The target was the serine-protein kinase RsbW from Tissierellia.

Target sequence: MNDKIELKLPSKPEYISLIRLTASSIANNIDLNVDEIEDIKVCISEACINVLNFADTEEINVLFNLKEDGIYIEIKDVLEDIPEDVEHSKQGIMGLLIINSLMDSVEFKDSHIIMIKYI

Starting nanobody, numbered sequentially along the chain: QVQLQESGGGLVQPGGSLRLSCAASGSISLYISLGWYRQAPGKQRELVAAIIRDGLTYYADSVKGRFTISRDNAKNTVYLQMNSLKPEDTAVYYCTARARDDYADYWGQGTQVTVSS

Predicted structure:
């Protein structure tokens, strides 16, 4: 299995729910349990909120890659090094902590976050 | 709308212990994370400890092995046990919670911890 699903949406808070629904639909197809699906949805929300709060972009870009060993989720323009003196900094720092705690693997590459949940 | 109320702060000698409590007005099971930040005078708030989901814990390097975060769902309370306290731990300690459904952050008003001879 190596299915790729790409979403490109305006960088607006009302579109996060669409991304969450898409993630839920995809994750149900690969037999993740309820807790794993909820973790993915939480982490997607945190990553998208990071884009809304810290990225200078008009788009949220999400790639779902369904591989044999799990689901790989890439989100463009997620800021890893959040400045401490900005309004949303504490929210962002906690968001990255949540992502690192709930996903099986997390890495940053060229301003993309790559989040993995293994089957 | 949840309210968070810290208690248990105070003055303690170096090497001493304190237990902070954070009582929530609603069920703490509604939150994806519960945690403690601290702010020393002239410094930014820093994350000290957090519980994510049901018991995944995080600790800042400066407090590992000395502080323990825990939760009691029946009492809707989060605790921070602080052992082997150092003058550098002097700060206002804030309880925080992040809701599962809208990711809103809630903060307590803070409790002062002073570690001094």
């Amino acid at each position: 299995m190596n299915d790729k699903i790409e979403l490109k949406l305006p960088s607006k808070p009302e579109y996060i729910s669409l991304i969450r629904l898409t993630a839920s639909s995809i994750a149900n197809n690969i037999d993740l349990n309820v807790d794993e699906i909820e973790d993915i949805k939480v982490c997607i929300s945190e990553a998208c909120i990071n884009v809304l709060n810290f990225a200078d972009t008009e788009e949220i870009n999400v790639l779902f890659n369904l591989k044999e060993d799990g689901i790989y989720i890439e989100i463009k323009d997620v800021l890893e090094d959040i400045p401490e003196d900005v309004e949303h900094s504490k929210q962002g720092i906690m968001g990255l902590l949540i992502i690192n705690s709930l996903m099986d693997s997390v890495e940053f590459k060229d301003s993309h976050i790559i989040m993995i949940k293994y089957i | 709308q949840v309210q968070l109320q810290e208690s248990g702060g105070g003055l303690v000698q170096p090497g001493g212990s304190l237990r902070l409590s954070c009582a929530a007005s609603g069920s703490i099971s509604l939150y994806i994370s519960l945690g403690w930040y601290r702010q020393a005078p002239g410094k930014q708030r820093e994350l000290v400890a957090a519980i994510i989901r049901d018991g995944l814990t995080y600790y800042a390097d400066s407090v590992k092995g000395r502080f323990t975060i825990s939760r009691d769902n029946a009492k809707n309370t989060v605790y921070l046990q602080m052992n082997s306290l150092k003058p550098e731990d002097t700060a206002v300690y804030y309880c925080t919670a992040r809701a599962r459904d809208d990711y809103a952050d809630y903060w307590g008003q803070g409790t002062q911890v002073t570690v001094s001879s």

All the structures here were computed, and every effect on binding reflects how a prediction model judged the interface, with nothing measured in the lab.

The first mutant was R53M in the nanobody's CDR2, where the arginine formed a salt bridge with target Asp39 and rested against target Leu102. It was predicted to bind far more weakly than the starting sequence. The model could no longer place the nanobody reliably. Methionine has a long nonpolar chain but no charge, so losing the pairing with Asp39 was the likely cause. The starting nanobody remained the parent sequence, the best design so far and the base for the next swap.

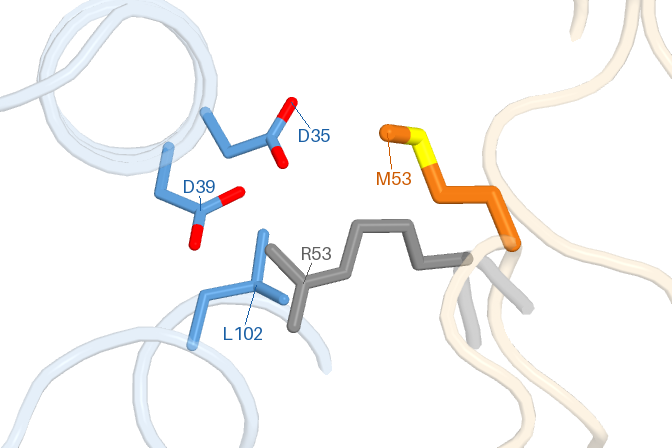
R53M laid onto the parent's pose near target Asp35, Asp39 and Leu102, with the old side chain in gray, the new one in orange and target residues in blue. These views use one predicted model apiece and draw its polar contacts as dashes; the discussion ignores those that don't recur across predictions.

Y103F removed the hydroxyl from a CDR3 tyrosine that hydrogen-bonded to target Arg20 and Ser45 and lay against Val42, Ser45 and Ile49. The mutant ranked about level with the parent sequence and was not kept. Phenylalanine covered the same helical patch, plus target Glu46, without either hydrogen bond. That suggested the two bonds added little overall, as often happens when polar groups can bond just as well to water.

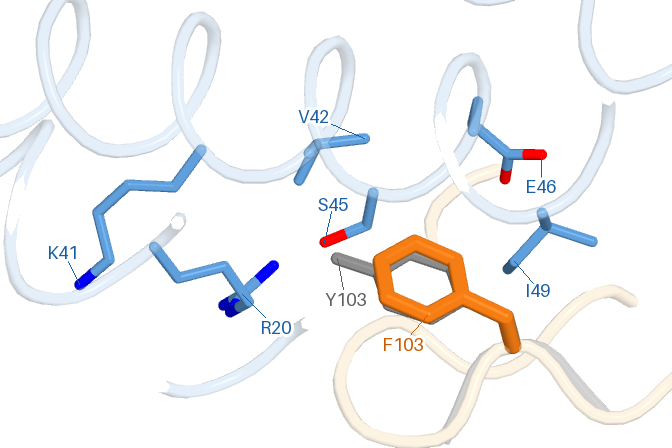
Y103F beside target Arg20, Val42, Ser45, Glu46 and Ile49.

Y103T replaced the same tyrosine, whose ring spanned target Val42, Ser45 and Ile49, with a small branched residue. Predicted binding was essentially unchanged, and the parent sequence stayed. Threonine kept the contact with Ile49, and its backbone formed a hydrogen bond to target Gln91. Either that bond made up for the lost surface, or the large ring had contributed little to begin with.

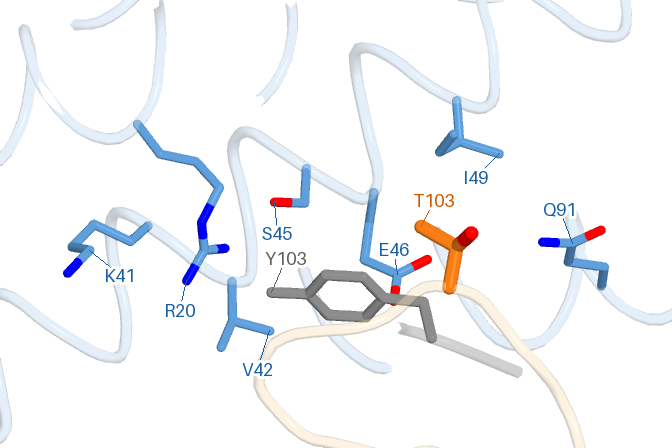
Y103T with target Arg20, Val42, Ser45, Ile49 and Gln91.

R98Q changed a CDR3 arginine that lay along target Glu46, Gln91 and Met94, making a salt bridge to Glu46 and a hydrogen bond to the Gln91 backbone. This mutant ranked far lower, and it gave no dependable model of the complex. Glutamine can still donate hydrogen bonds, but it is shorter and neutral, so it probably could not tie those target residues together as arginine had.

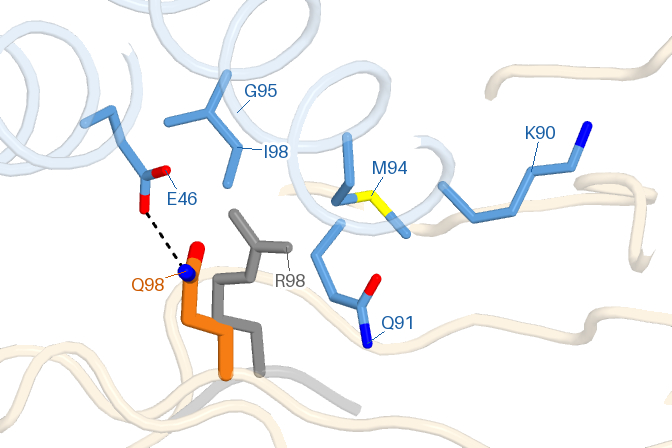
R98Q among target Glu46, Gln91, Met94 and Ile98.

Back at nanobody position 103, Y103L put an aliphatic side chain in place of the tyrosine that bonded to target Arg20 and Ser45. The ranking hardly moved, so the swap was not carried forward. Leucine touched target Ser45, Glu46 and Ile49, while the nanobody's framework Tyr37 picked up a contact with target Met94. The site apparently had no strict need for an aromatic ring.

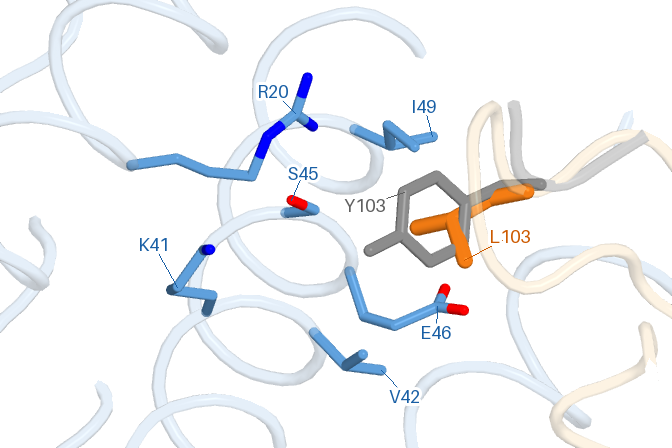
Y103L next to target Arg20, Val42, Ser45, Glu46 and Ile49.

R98D reversed the charge of the nanobody arginine that paired with target Glu46 and reached the Gln91 backbone. The prediction was for much weaker binding, and the nanobody's position on the target became uncertain. A short acidic side chain would be expected to forfeit both interactions, and it may also have repelled Glu46.

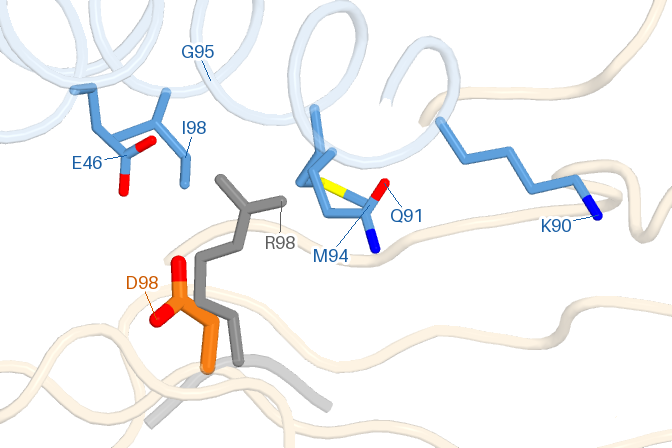
R98D with target Glu46, Lys90, Gln91 and Met94.

With R98T, a small neutral residue took the place of that arginine and its contacts with target Glu46, Gln91 and Met94. It ranked far below the parent sequence. No trustworthy bound arrangement emerged, so there were no new contacts to inspect. Since threonine carries no negative charge, the simplest reading was that arginine's reach and positive charge mattered in themselves.

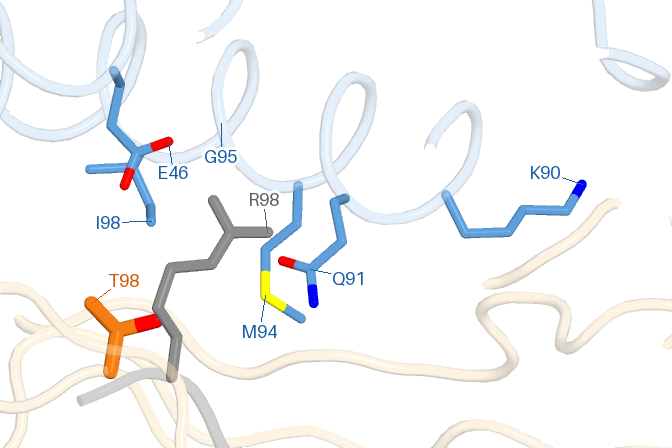
R98T near target Glu46, Gln91, Met94 and Gly95.

Y103H exchanged the CDR3 tyrosine, with its hydrogen bonds to target Arg20 and Ser45, for a smaller, nitrogen-containing ring. This mutant was predicted to bind more tightly and became the parent sequence. Histidine sat against target Val42, Ser45, Glu46 and Ile49 and formed a hydrogen bond to Glu46. Phenylalanine had touched the same residues with no gain, which pointed to the new bond as the useful difference. Neither threonine nor leucine had made it.

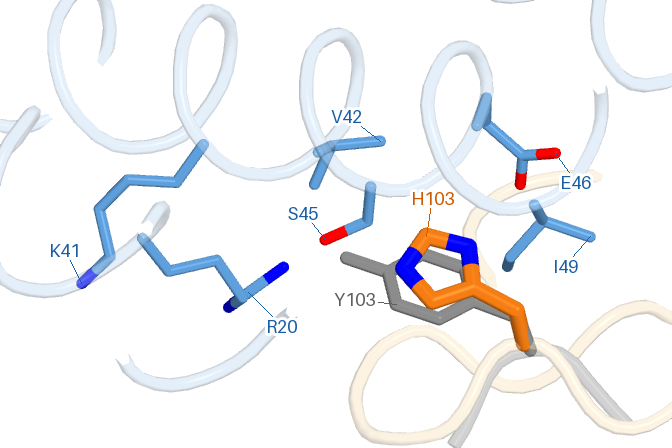
Y103H alongside target Arg20, Val42, Ser45, Glu46 and Ile49.

On that background, I52L moved a methyl branch in CDR2, where the isoleucine nestled against target Leu97, Ile98, Ser101 and Leu102. The mutant ranked much lower, and the model could not settle on how it bound. The two residues have the same size and similar hydrophobicity, so shape was the probable issue. Isoleucine branches next to the backbone, which may have suited this helix face or helped hold CDR2 in its conformation.

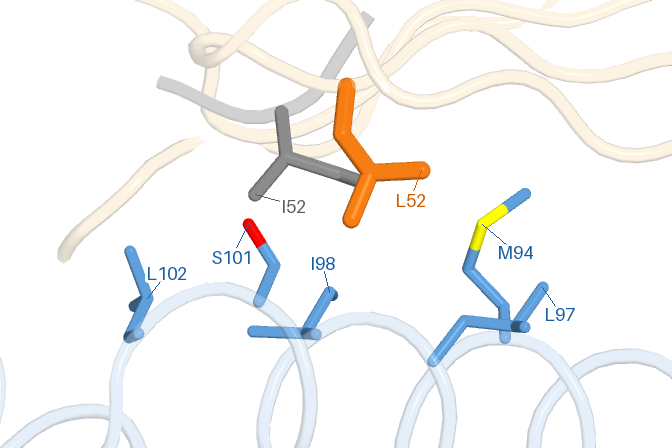
I52L facing target Met94, Leu97, Ile98, Ser101 and Leu102.

D101F swapped an acidic CDR3 residue that had no consistent contact with the target for an aromatic one. It ranked higher and joined Y103H in the parent sequence. The phenylalanine made no lasting target contact either. Elsewhere, nanobody Arg98 gained a contact with target Ile98, while nanobody Ile32 lost one with target Leu102 and nanobody Tyr37 lost a hydrogen bond to the target's Lys90 backbone. These shifts did not clearly explain the gain, though an indirect effect on the loop's shape or charge was possible.

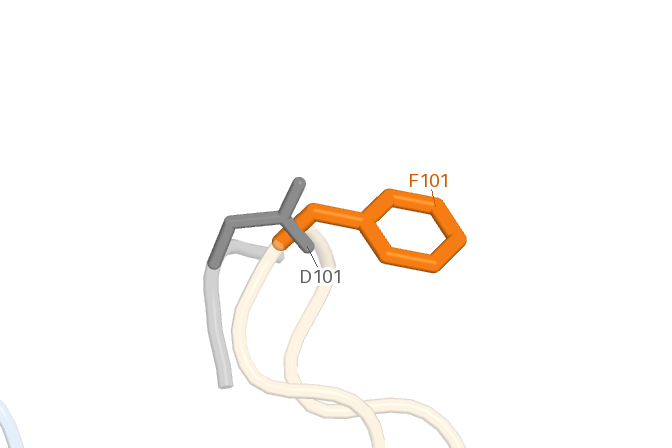
D101F, with no target residue close enough to be drawn.

D105V replaced another CDR3 aspartate, this one only grazing target Gln91. The mutant was predicted to bind far more weakly, even though valine made fuller contact with Gln91. The contacts therefore did not account for the drop. The aspartate may have supported the conformation of CDR3, a role that would not show up among its interactions with the target.

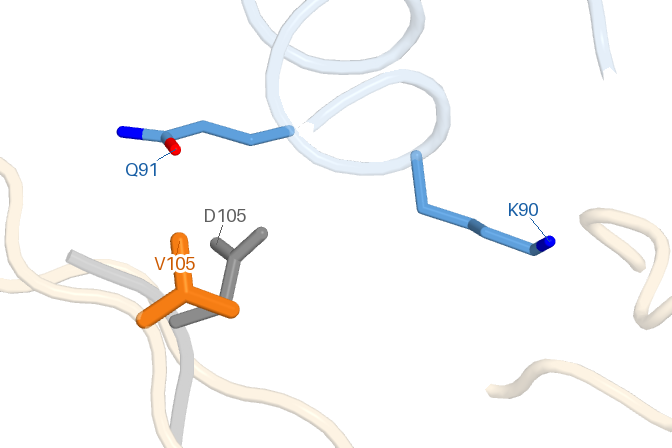
D105V beside target Lys90 and Gln91.

R98I put a hydrophobic residue at nanobody position 98, where the arginine now touched target Ile98 as well as Glu46, Gln91 and Met94. It ranked far lower than the parent sequence and could not be placed on the target with any certainty. Nonpolar bulk near Met94 and Ile98 was apparently no substitute for the salt bridge and backbone hydrogen bond, in line with the glutamine, aspartate and threonine results.

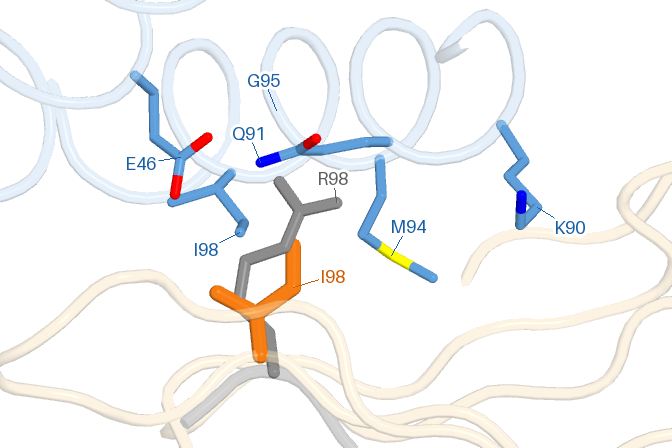
R98I among target Glu46, Gln91, Met94 and Ile98.

R100H altered a CDR3 arginine that had only a glancing contact with target Val42. Predicted binding was much weaker. Yet histidine lay against target Glu38 and Val42 and hydrogen-bonded to Glu38, so its contacts alone looked like an improvement. One possible explanation was that arginine's positive charge suited this acidic stretch of the target, which includes Glu38 and Asp39, better than a mostly neutral histidine did.

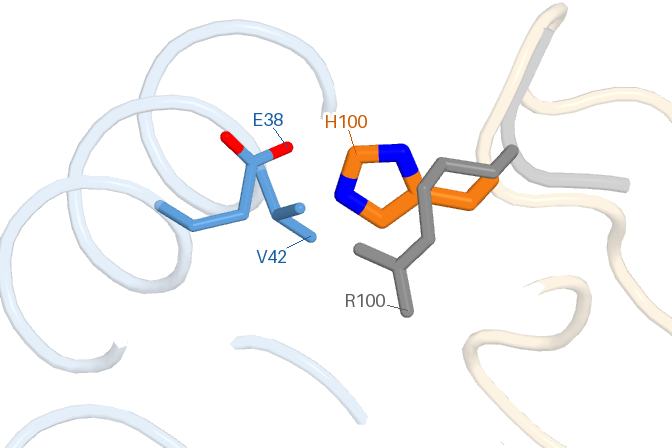
R100H with target Glu38 and Val42.

A99N gave a larger, polar side chain to a CDR3 position with no regular partner on the target. The mutant ranked about the same, and the alanine was retained. Asparagine did not engage the target either. Nanobody Ile32 regained its contact with target Leu102, while nanobody Arg98 lost close packing against target Glu46 and Ile98. Those changes may have offset each other or simply been too small to matter.

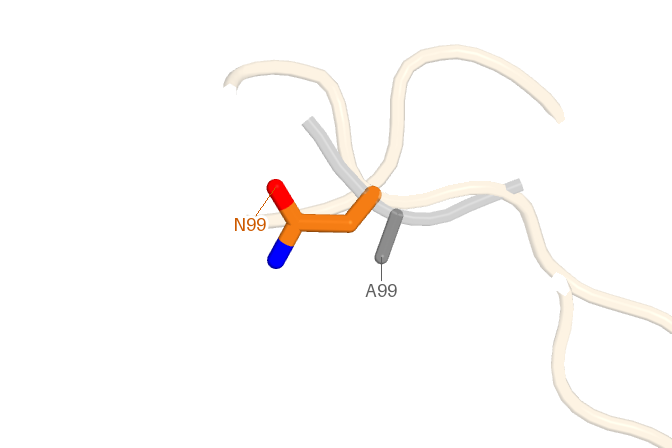
A99N, with no target residue near enough to appear.

In CDR2, G55R introduced a long, charged side chain at a glycine that made no persistent target contact. It ranked lower than the parent sequence. The arginine found no stable partner, so the contacts offered no explanation. Glycine allows backbone angles that other residues adopt less easily, and the swap may have strained the CDR2 turn.

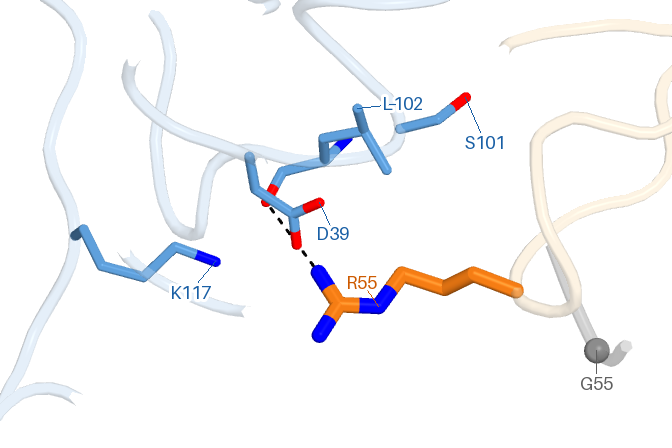
G55R in the vicinity of target Asp39, Ser101, Leu102 and Lys117.

S33K changed a CDR1 serine that lightly brushed target Met94 and Ile98. This mutant was predicted to bind much more weakly, and its modelled complex was unreliable. Lysine was probably too long for the space, and its charge would have been costly to bury against those nonpolar side chains.

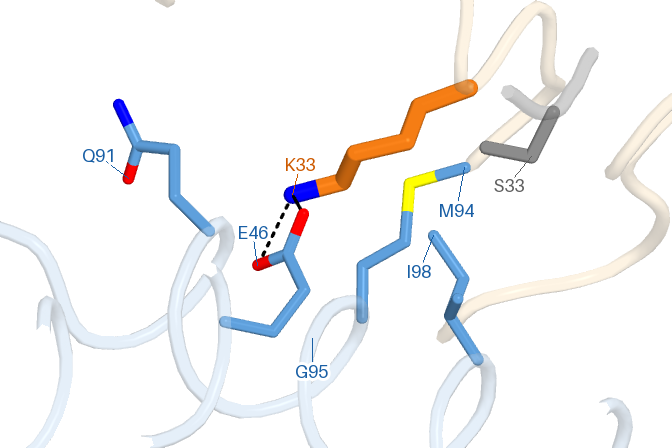
S33K near target Glu46, Gln91, Met94 and Ile98.

S33V replaced the same serine, at the edge of target Met94 and Ile98, with a branched nonpolar residue. It ranked higher and was added to the parent sequence. Valine made solid contact with both residues, although nanobody Ile52 lost its contact with target Leu102. A compact hydrophobic group likely filled space that serine had left open, without the length or charge of lysine.

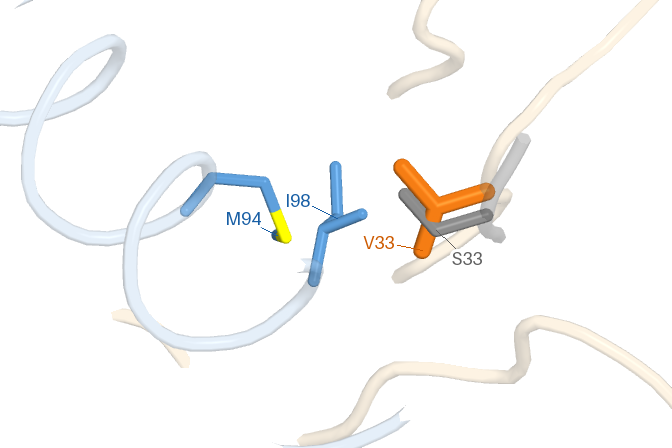
S33V beside target Met94 and Ile98.

V33A then trimmed that valine, which sat against target Met94 and Ile98, to a single methyl group. The mutant ranked far lower, so valine stayed. Alanine still touched both residues, but the surrounding contacts shifted. Nanobody Arg98 lost its packing against target Glu46 and Ile98, while nanobody Ile32 and Ile52 gained contacts with target Leu102 and Leu97, respectively, and nanobody Tyr37 bonded to the target's Lys90 backbone. Valine's extra bulk may have both filled the site and helped seat Arg98.

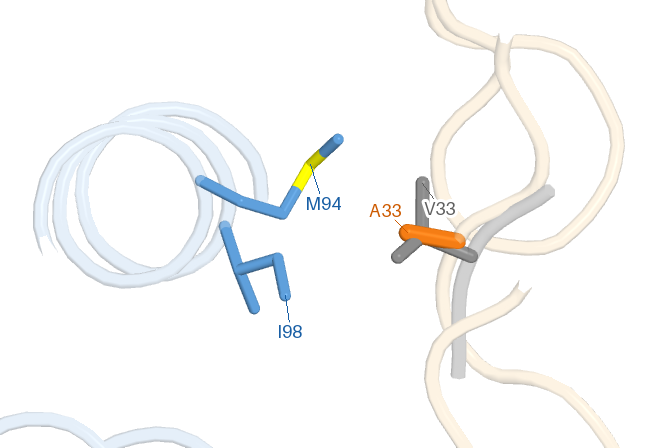
V33A next to target Met94 and Ile98.

The best design overall carried S33V, D101F and Y103H. It ranked far higher than the starting nanobody, and its interface was predicted with confidence.

Final sequence: QVQLQESGGGLVQPGGSLRLSCAASGSISLYIVLGWYRQAPGKQRELVAAIIRDGLTYYADSVKGRFTISRDNAKNTVYLQMNSLKPEDTAVYYCTARARFDHADYWGQGTQVTVSS

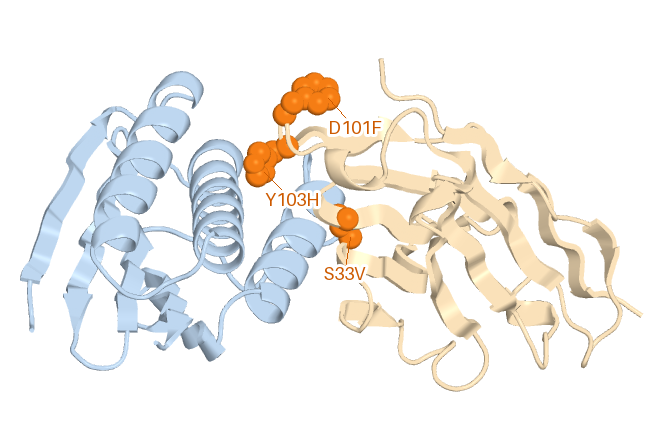
The whole final complex, with the target in pale blue, the nanobody in pale orange and the side chains that differ from the start as orange spheres.

Taken together, the predictions favored a binder that met the target's acidic residues with positive charge. In the final model, nanobody Arg53 paired with target Asp39, Arg98 with Glu46 and Arg100 with Glu38, and every replacement tried for those arginines ranked far lower. Nanobody position 103 accepted several side chains but did best with histidine, which also hydrogen-bonded to target Glu46.

On the target's nonpolar helix face, the predictions favored closely fitted hydrophobic residues: nanobody Val33 against target Met94 and Ile98, and nanobody Ile52 against Ile98. The nanobody's Ile32, Leu47 and Tyr58 also covered that face, and its Tyr37, Arg45 and Trp107 touched target Lys90, but none of these was varied. Away from the main contacts, Phe101, Asp105 and Gly55 were preferred in the nanobody over the alternatives tried, possibly for their effects on loop shape. The swaps to avoid, by these predictions, were those that removed one of the salt-bridging arginines, put lysine or a smaller residue in place of Val33, or changed the branching of Ile52.